Engineer: The target is the antitoxin HicB from Rothia: MKTDLNVLARPWAGGWELIIDEDNATQVRSLTSARQQVIDYMGTLYPDIDFSTIRVHLIYEKVSEELESARRDLKLAQQKEEEAAAKIREVVRQLRQDGLSLGETAAILEVSKARVQQLQAA

The starting nanobody, numbered sequentially along its chain, is: EVQLVESGGRLVRTGGSLRLSCAASGYTFSIYPMGWFRQAPGKEREVVAAISWNGGSTWYADSVKGRFTISRDNAKNTVYLQMNSLKPEDTAVYYCARLLFVSEEGFGEKLAQYWGQGTQVTVSS

The predicted pose of the binder on its target:
């Protein structure tokens, strides 16, 4: 099981507050330093644990729900694109088996000949 | 204020099944891992299962592996323990706990930050 740690990132005048839990927070000037700062902080709290491979997930509260919703939508769109491509590949196969040319197949599908060739090769 | 409330513990026969629930409130549930622990009479509390913040990773004690399943529903702020093929040695008070993190080196009760009050599971022969 990988070690994952979620850290809330909150901006302030001189950089970023990194909130680990209700009792533990640290800070950095730039989020590019956040991972190492969290590793160092956690090593102080739990000196017997090696955090060198920790996965630090920075959460910016203002956009977290919107980001997760967008990620779900992108994944769904990718799945639907893959499903549609599979259906279209089957249509291409059937049209070619029926004797339609590459150009005739492209015309029916309303795509380029190059796209029909891609669909056949997949 | 962080609150964890277990439910679903009851008396079941050997070989039976039971599902425990733990309702969480007072904090952002979806960013912390969760664990189930148990304490049998006269024994130390032991870890049973753990689940990562997003449900992508799970861990089980050897004694329950293949029989118990931990899961979570972040929309409902709830973590579950499905217990199948129950044995008399599974008799214990079961606690859910919020963990700060889970690692390969351990996630025993020293990593638990908040505890529920427990729910009793009794498995009869």
């Amino acid at each position: 099981m990988k070690t994952d740690l979620n850290v809330l990132a909150r901006p302030w005048a001189g950089g970023w507050e990194l909130i680990i839990d209700e009792d533990n927070a640290t800070q950095v000037r730039s989020l590019t330093s956040a991972r190492q700062q969290v590793i160092d902080y956690m090593g102080t709290l739990y000196p017997d644990i090696d955090f060198s491979t920790i996965r630090v997930h920075l959460i910016y509260e203002k956009v977290s729900e919107e980001l997760e919703s967008a990620r779900r939508d992108l994944k769904l769109a990718q799945q639907k694109e893959e499903e549609a491509a599979a259906k279209i590949r089957e249509v291409v196969r059937q049209l070619r088996q029926d004797g339609l040319s590459l150009g005739e197949t492209a015309a029916i599908l309303e795509v380029s000949k190059a796209r029909v060739q891609q669909l056949q090769a997949a | 204020e962080v609150q964890l409330v277990e439910s679903g513990g009851r008396l079941v026969r050997t070989g039976g099944s039971l599902r425990l629930s733990c309702a969480a409130s007072g904090y952002t549930f979806s960013i912390y891992p969760m664990g189930w622990f148990r304490q049998a009479p006269g024994k130390e509390r032991e870890v049973v299962a753990a689940i990562s913040w997003n449900g992508g990773s799970t861990w089980y004690a050897d004694s329950v592996k293949g029989r118990f399943t931990i899961s979570r529903d972040n929309a409902k702020n709830t973590v579950y323990l499905q217990m199948n093929s129950l044995k008399p040695e599974d008799t214990a008070v079961y606690y859910c706990a919020r963990l700060l993190f889970v690692s390969e080196e351990g996630f025993g009760e020293k990593l638990a930050q908040y505890w529920g009050q427990g729910t009793q599971v009794t498995v009869s022969s």

Analyst: All structures and outcomes here are computed predictions, not measurements.

Engineer: The first mutant is V102F+E104Y, in the binder's CDR3. Both original residues rest against target M1, and E104 also hydrogen-bonds to its backbone. Does this pair weaken binding?

Analyst: No, predicted binding is stronger, and both substitutions carry forward. F102 and Y104 form backbone-to-backbone hydrogen bonds with target D4 and K2, respectively. Y104 also packs against both and hydrogen-bonds to D4. Strand-like pairing with the target's N-terminal segment may explain the gain, though neither substitution can be credited alone.

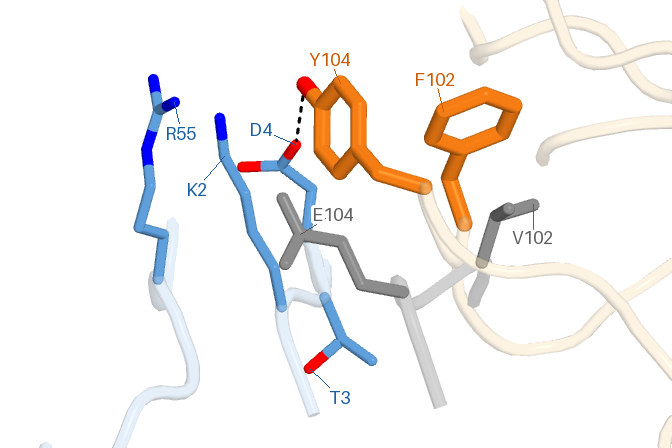
V102F+E104Y near target K2, T3, D4 and R55, with the old binder laid onto the new pose; old side chains are gray, new ones orange and target residues blue. Only one of the repeated predictions is pictured each time, with dashes for its possible hydrogen bonds; a bond that most other predictions lack is treated as absent in the text.

Engineer: Binder K110, in CDR3, only grazes target Y46. Is K110R a gain or a loss?

Analyst: Seemingly neither; the prediction is a wash, so K110 stays. The arginine forms a salt bridge with target D48 and lies against I49. An exposed charge pair may barely repay the cost of shedding water.

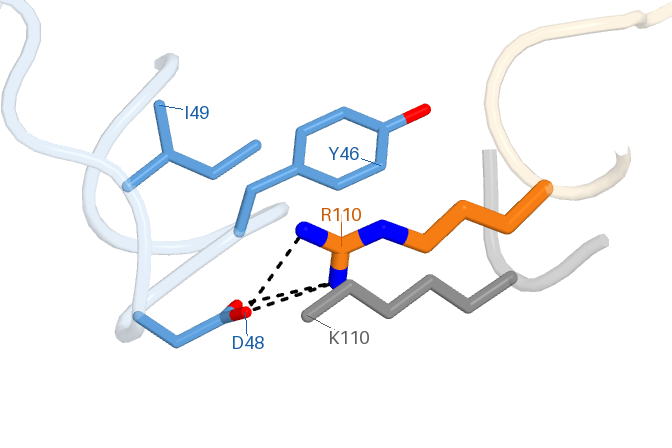
K110R beside target Y46, D48 and I49.

Engineer: Binder Y104 holds target K2 and D4, while F107, also in CDR3, has no lasting target contact. What's the likely effect of Y104E+F107I?

Analyst: Likely a loss in predicted binding, so the pair is dropped. E104 keeps only the backbone bond to K2. Binder W53 also loses its packing on target D4 and H57, and binder L100 on target I20. Putting a negative charge near D4 in place of a ring is a plausible cause, though F107I may contribute.

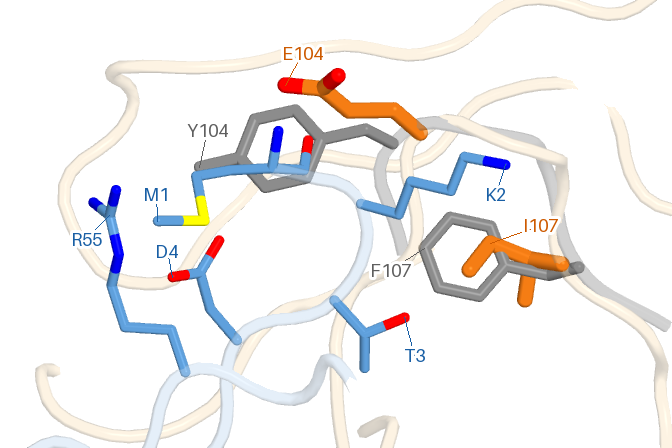
Y104E+F107I with target M1, K2, T3, D4 and R55.

Engineer: In CDR3, E105 brushes target M1 and K2, and Y114 just reaches target E22. True or false: E105F+Y114R would outperform the best design so far.

Analyst: False, it is predicted to underperform by a wide margin and is discarded. No reliable binding arrangement emerges. Such faint original contacts don't explain so large a loss; perhaps the loop's shape depends on one of these residues.

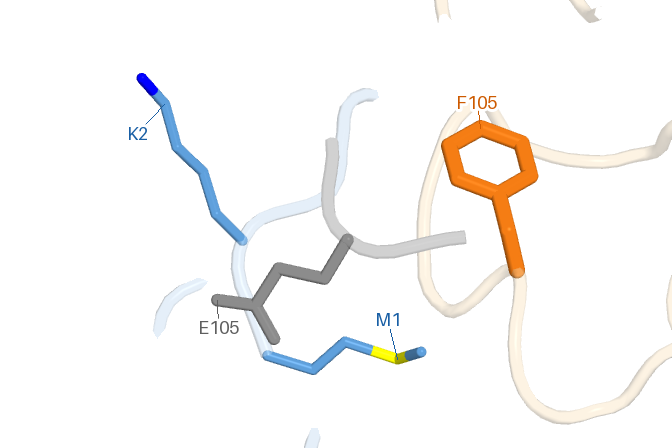
E105F laid onto the earlier design's pose, near target M1 and K2.

Engineer: Binder Y32, in CDR1, hydrogen-bonds to the backbone of target I20 and leans on D21. Would Y32D make the binder better?

Analyst: Probably not; it looks far worse in the prediction, with no convincing placement on the target. Y32 stays. Aspartate is probably too short to make the same bond, and it would bring a negative charge toward the target's acidic D21 and E22.

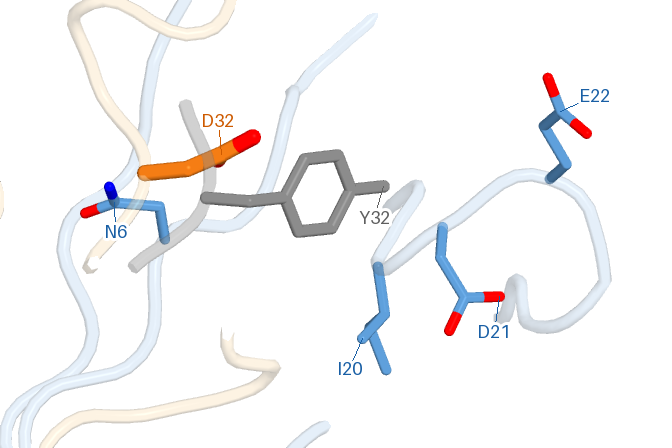
Y32D with target N6, I20, D21 and E22.

Engineer: Binder I31, in CDR1, has a backbone hydrogen bond to target N6 and packs against L8 and I59. In CDR3, E109 has no regular target partner, and K110 grazes target Y46. True or false: I31R+E109A+K110R weakens binding.

Analyst: False, modelled binding is stronger, and this becomes the best design so far. R31 hydrogen-bonds to the backbones of target N6, I19 and I20, R110 forms a salt bridge with target D48, and A109 makes no steady contact. Arginine's reach and multiple donors suit exposed backbone carbonyls. Since K110R alone is neutral, I31R is a likely contributor, but it isn't separated from E109A.

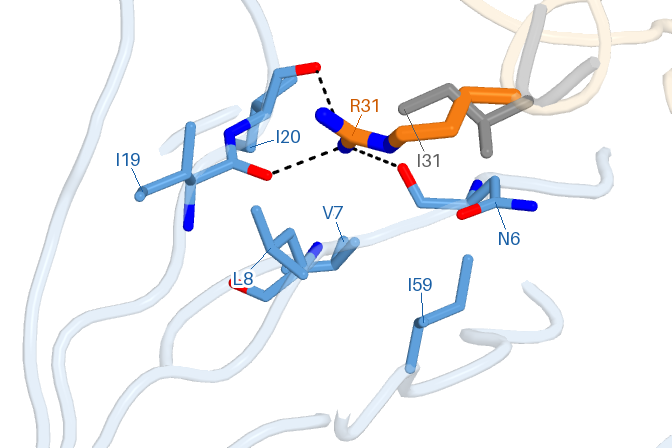
I31R among target N6, V7, L8, I19, I20 and I59.

Engineer: Binder F101 nestles among target T3, L5, M42, Y46 and F51, and its CDR3 neighbor F102 pairs with the backbone of target D4. Does F101M+F102L make this a weaker binder?

Analyst: Yes, much weaker by prediction, so both phenylalanines stay. The mutant finds no dependable pose. Both replacements are hydrophobic, which suggests that the size or flat shape of a ring matters at one or both positions.

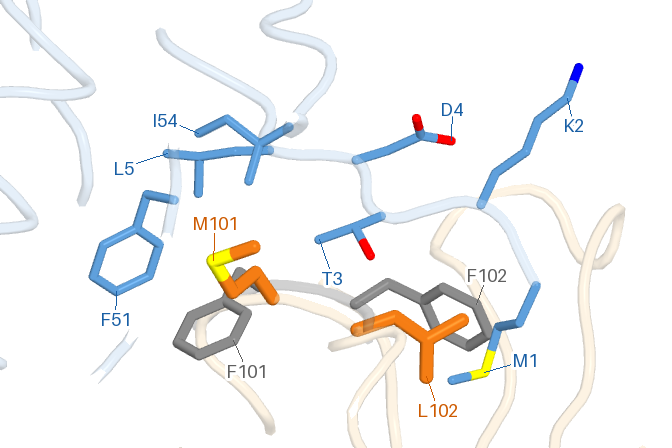
F101M+F102L with target M1 through L5, F51 and I54.

Engineer: Binder S52, in CDR2, has no persistent contact with the target. In your view, is S52N a gain or a loss?

Analyst: Seemingly a gain in computed binding, and it carries forward. N52 hydrogen-bonds to target D4, probably because its amide reaches farther than serine's hydroxyl. Packing shifts too: binder R31 settles against target N6, and target L5 gains contact with binder W53 while losing it with L100.

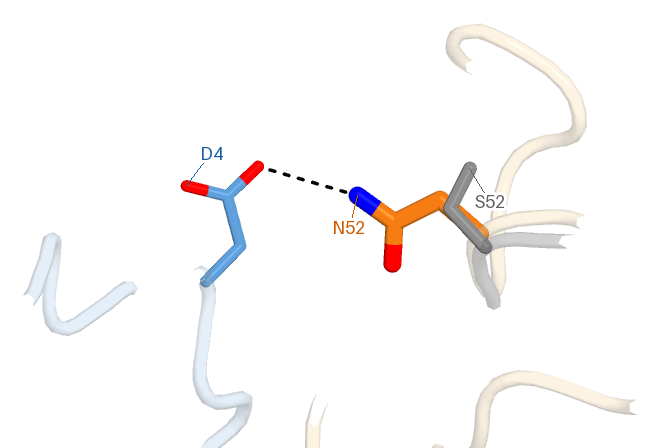
S52N beside target D4.

Engineer: Binder W53, in CDR2, covers target D4, L5, N6 and H57, and binder F102 has its backbone bond to D4. What's the likely effect of W53N+F102Y?

Analyst: Likely a large loss: no trustworthy complex is predicted, and neither substitution is kept. Asparagine probably cannot replace tryptophan's broad surface across the target's strands, although the added hydroxyl at binder position 102 could also hurt.

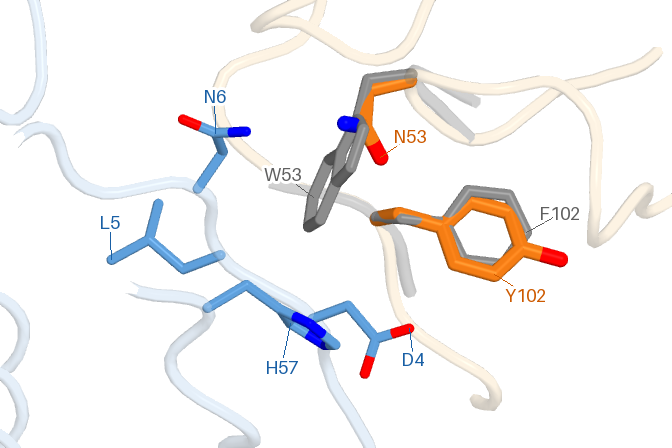
W53N+F102Y laid onto the earlier design's pose, near target D4, L5, N6 and H57.

Engineer: Binder F101 sits in the target's patch around L5, M42 and F51, while binder Y104 grips target K2 and D4. True or false: F101L+Y104R would outperform the best design so far.

Analyst: False, it is expected to bind far worse and is set aside. Its placement is too uncertain to show new contacts. Leucine may underfill the patch, and arginine may not reproduce tyrosine's packing, but their effects can't be separated.

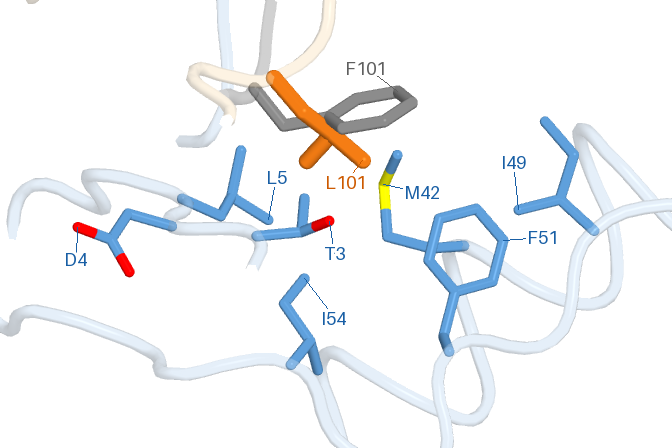
F101L among target T3, D4, L5, M42, I49, F51 and I54.

Engineer: Binder R31 bonds to target N6, I19 and I20 and packs against N6 and L8. G56, in CDR2, has a backbone hydrogen bond to target K75. Would R31T+G56L make the binder better?

Analyst: Probably not; predicted binding looks worse, so the pair is dropped. T31 has a backbone bond to target N6 and touches I59, but the bonds to I19 and I20 are gone. L56 has no stable contact. Threonine's short reach may be the problem, though the K75 bond disappears too.

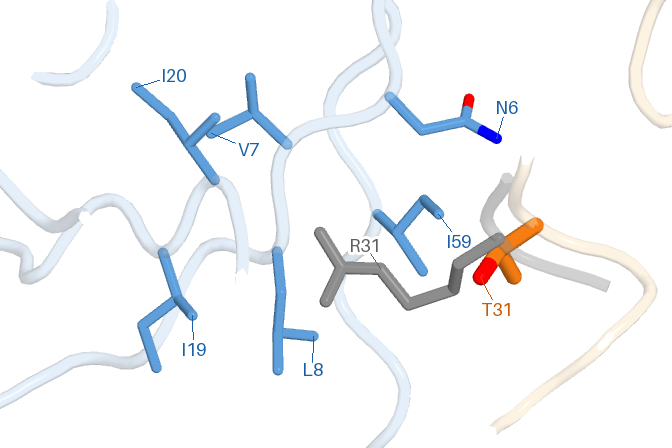
R31T among target N6, V7, L8, I19, I20 and I59.

Engineer: Binder G56 has that bond to target K75, and L100, in CDR3, lies against target I20, D21 and M42. True or false: G56Y+L100F weakens binding.

Analyst: True, computed binding becomes much weaker, and neither is retained. Y56 packs against K75 without the hydrogen bond. F100 keeps leucine's partners and adds target N24, L45 and Y46, while binder R31 loses its packing on target N6. The contacts don't readily explain the size of the loss; either ring might crowd the interface.

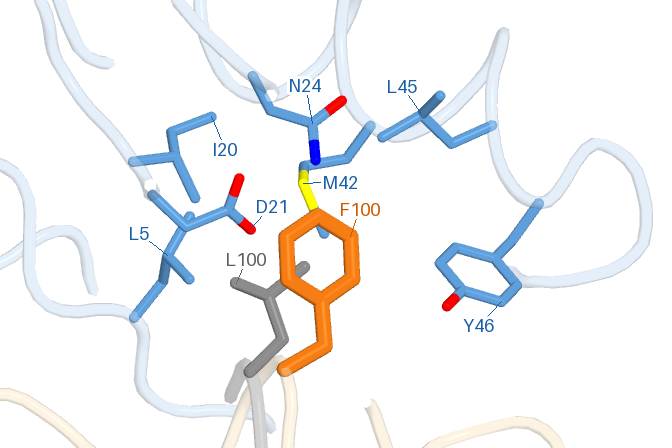
L100F among target L5, I20, D21, N24, M42, L45 and Y46.

Engineer: In the best design so far, binder E105 rests on target M1 and hydrogen-bonds to the backbone of K2. Does E105F alone weaken binding?

Analyst: Yes, predicted binding is far weaker, with no settled pose, so E105 stays. Phenylalanine's side chain cannot hydrogen-bond. But E105F+Y114R also fares badly when E105's contacts are faint, so the glutamate may additionally support the loop's shape or complement the target's positive N-terminus.

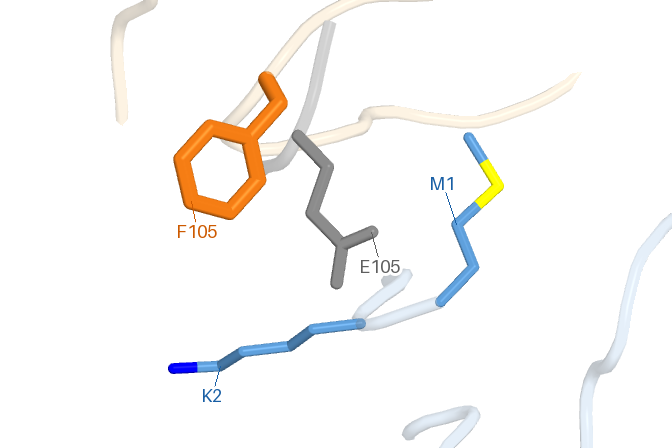
E105F laid onto the earlier design's pose, beside target M1 and K2.

Engineer: Back to binder G56 and its backbone bond to target K75: is G56Q a gain or a loss?

Analyst: Seemingly neither; predicted binding is about the same, and glycine remains. Q56 has no consistent target contact, so the K75 bond looks dispensable. That points toward R31T and L100F in the earlier paired losses, although leucine or tyrosine at 56 may behave differently from glutamine.

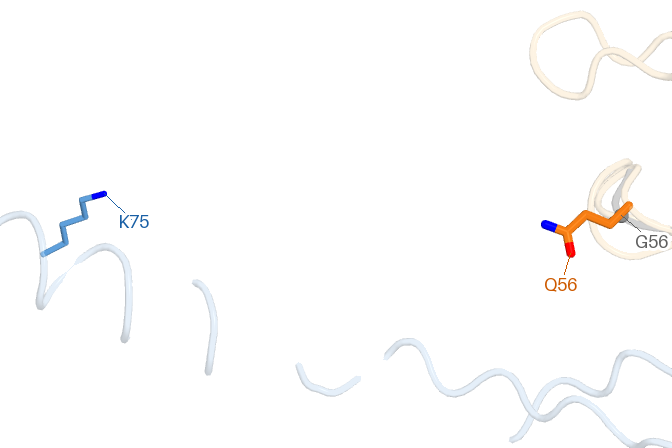
G56Q beside target K75.

Engineer: Binder Y104 packs against target K2 and D4 and hydrogen-bonds to both. What's the likely effect of Y104E alone?

Analyst: Likely a large loss in modelled binding, so tyrosine stays. E104 keeps the K2 contacts but loses D4. The bonds from binder N52 to target D4 and from binder E105 to target K2 vanish as well. Losing the ring and repelling D4 probably unsettle this whole network.

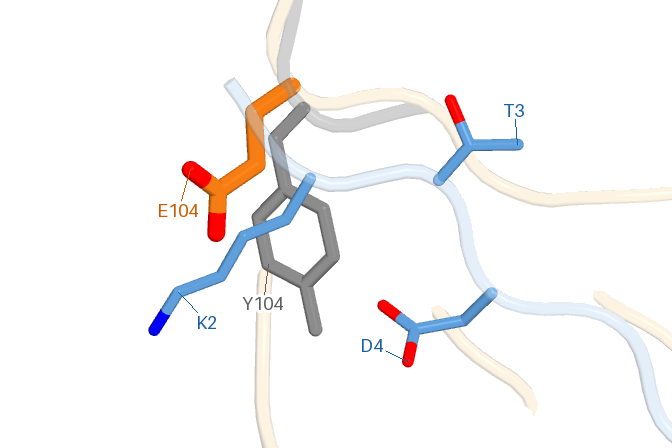
Y104E beside target K2, T3 and D4.

Engineer: Which design is best overall?

Analyst: The one carrying I31R+S52N+V102F+E104Y+E109A+K110R. It is predicted to bind far better than the start, with a confidently modelled interface: EVQLVESGGRLVRTGGSLRLSCAASGYTFSRYPMGWFRQAPGKEREVVAAINWNGGSTWYADSVKGRFTISRDNAKNTVYLQMNSLKPEDTAVYYCARLLFFSYEGFGARLAQYWGQGTQVTVSS

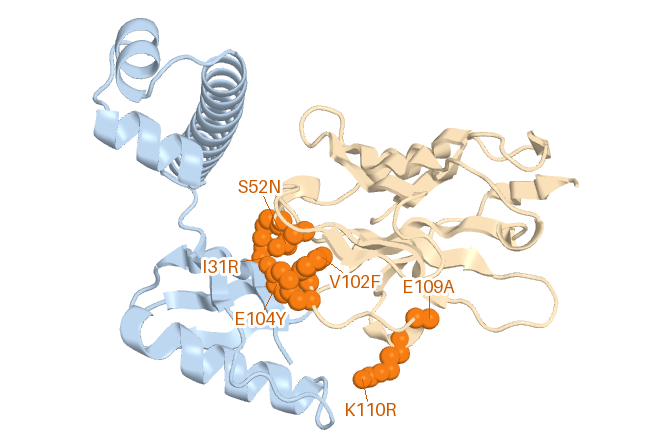
The whole final complex, with the target pale blue, the binder pale orange and side chains that differ from the start as orange spheres.

Engineer: What does this target want from a binder?

Analyst: The predictions favor a CDR3 whose backbone pairs with target K2 and D4, supported by binder Y104, E105 and a hydrogen-bonding amide at 52. They favor aromatic rings at binder 101, in the target's L5, M42 and F51 patch, and at 53, across its strands, although that evidence comes from paired substitutions. Around target I20, they favor long hydrogen-bond donors, binder R31 and Y32, alongside the moderately sized L100.

The salt bridge from binder R110 to target D48 adds little alone, and the one from binder R98 to target E22 is untested. The predictions argue against acidic residues at binder 32 or 104, near the target's own aspartates, against phenylalanine at 105, and against adding bulky rings at 56 and 100 together.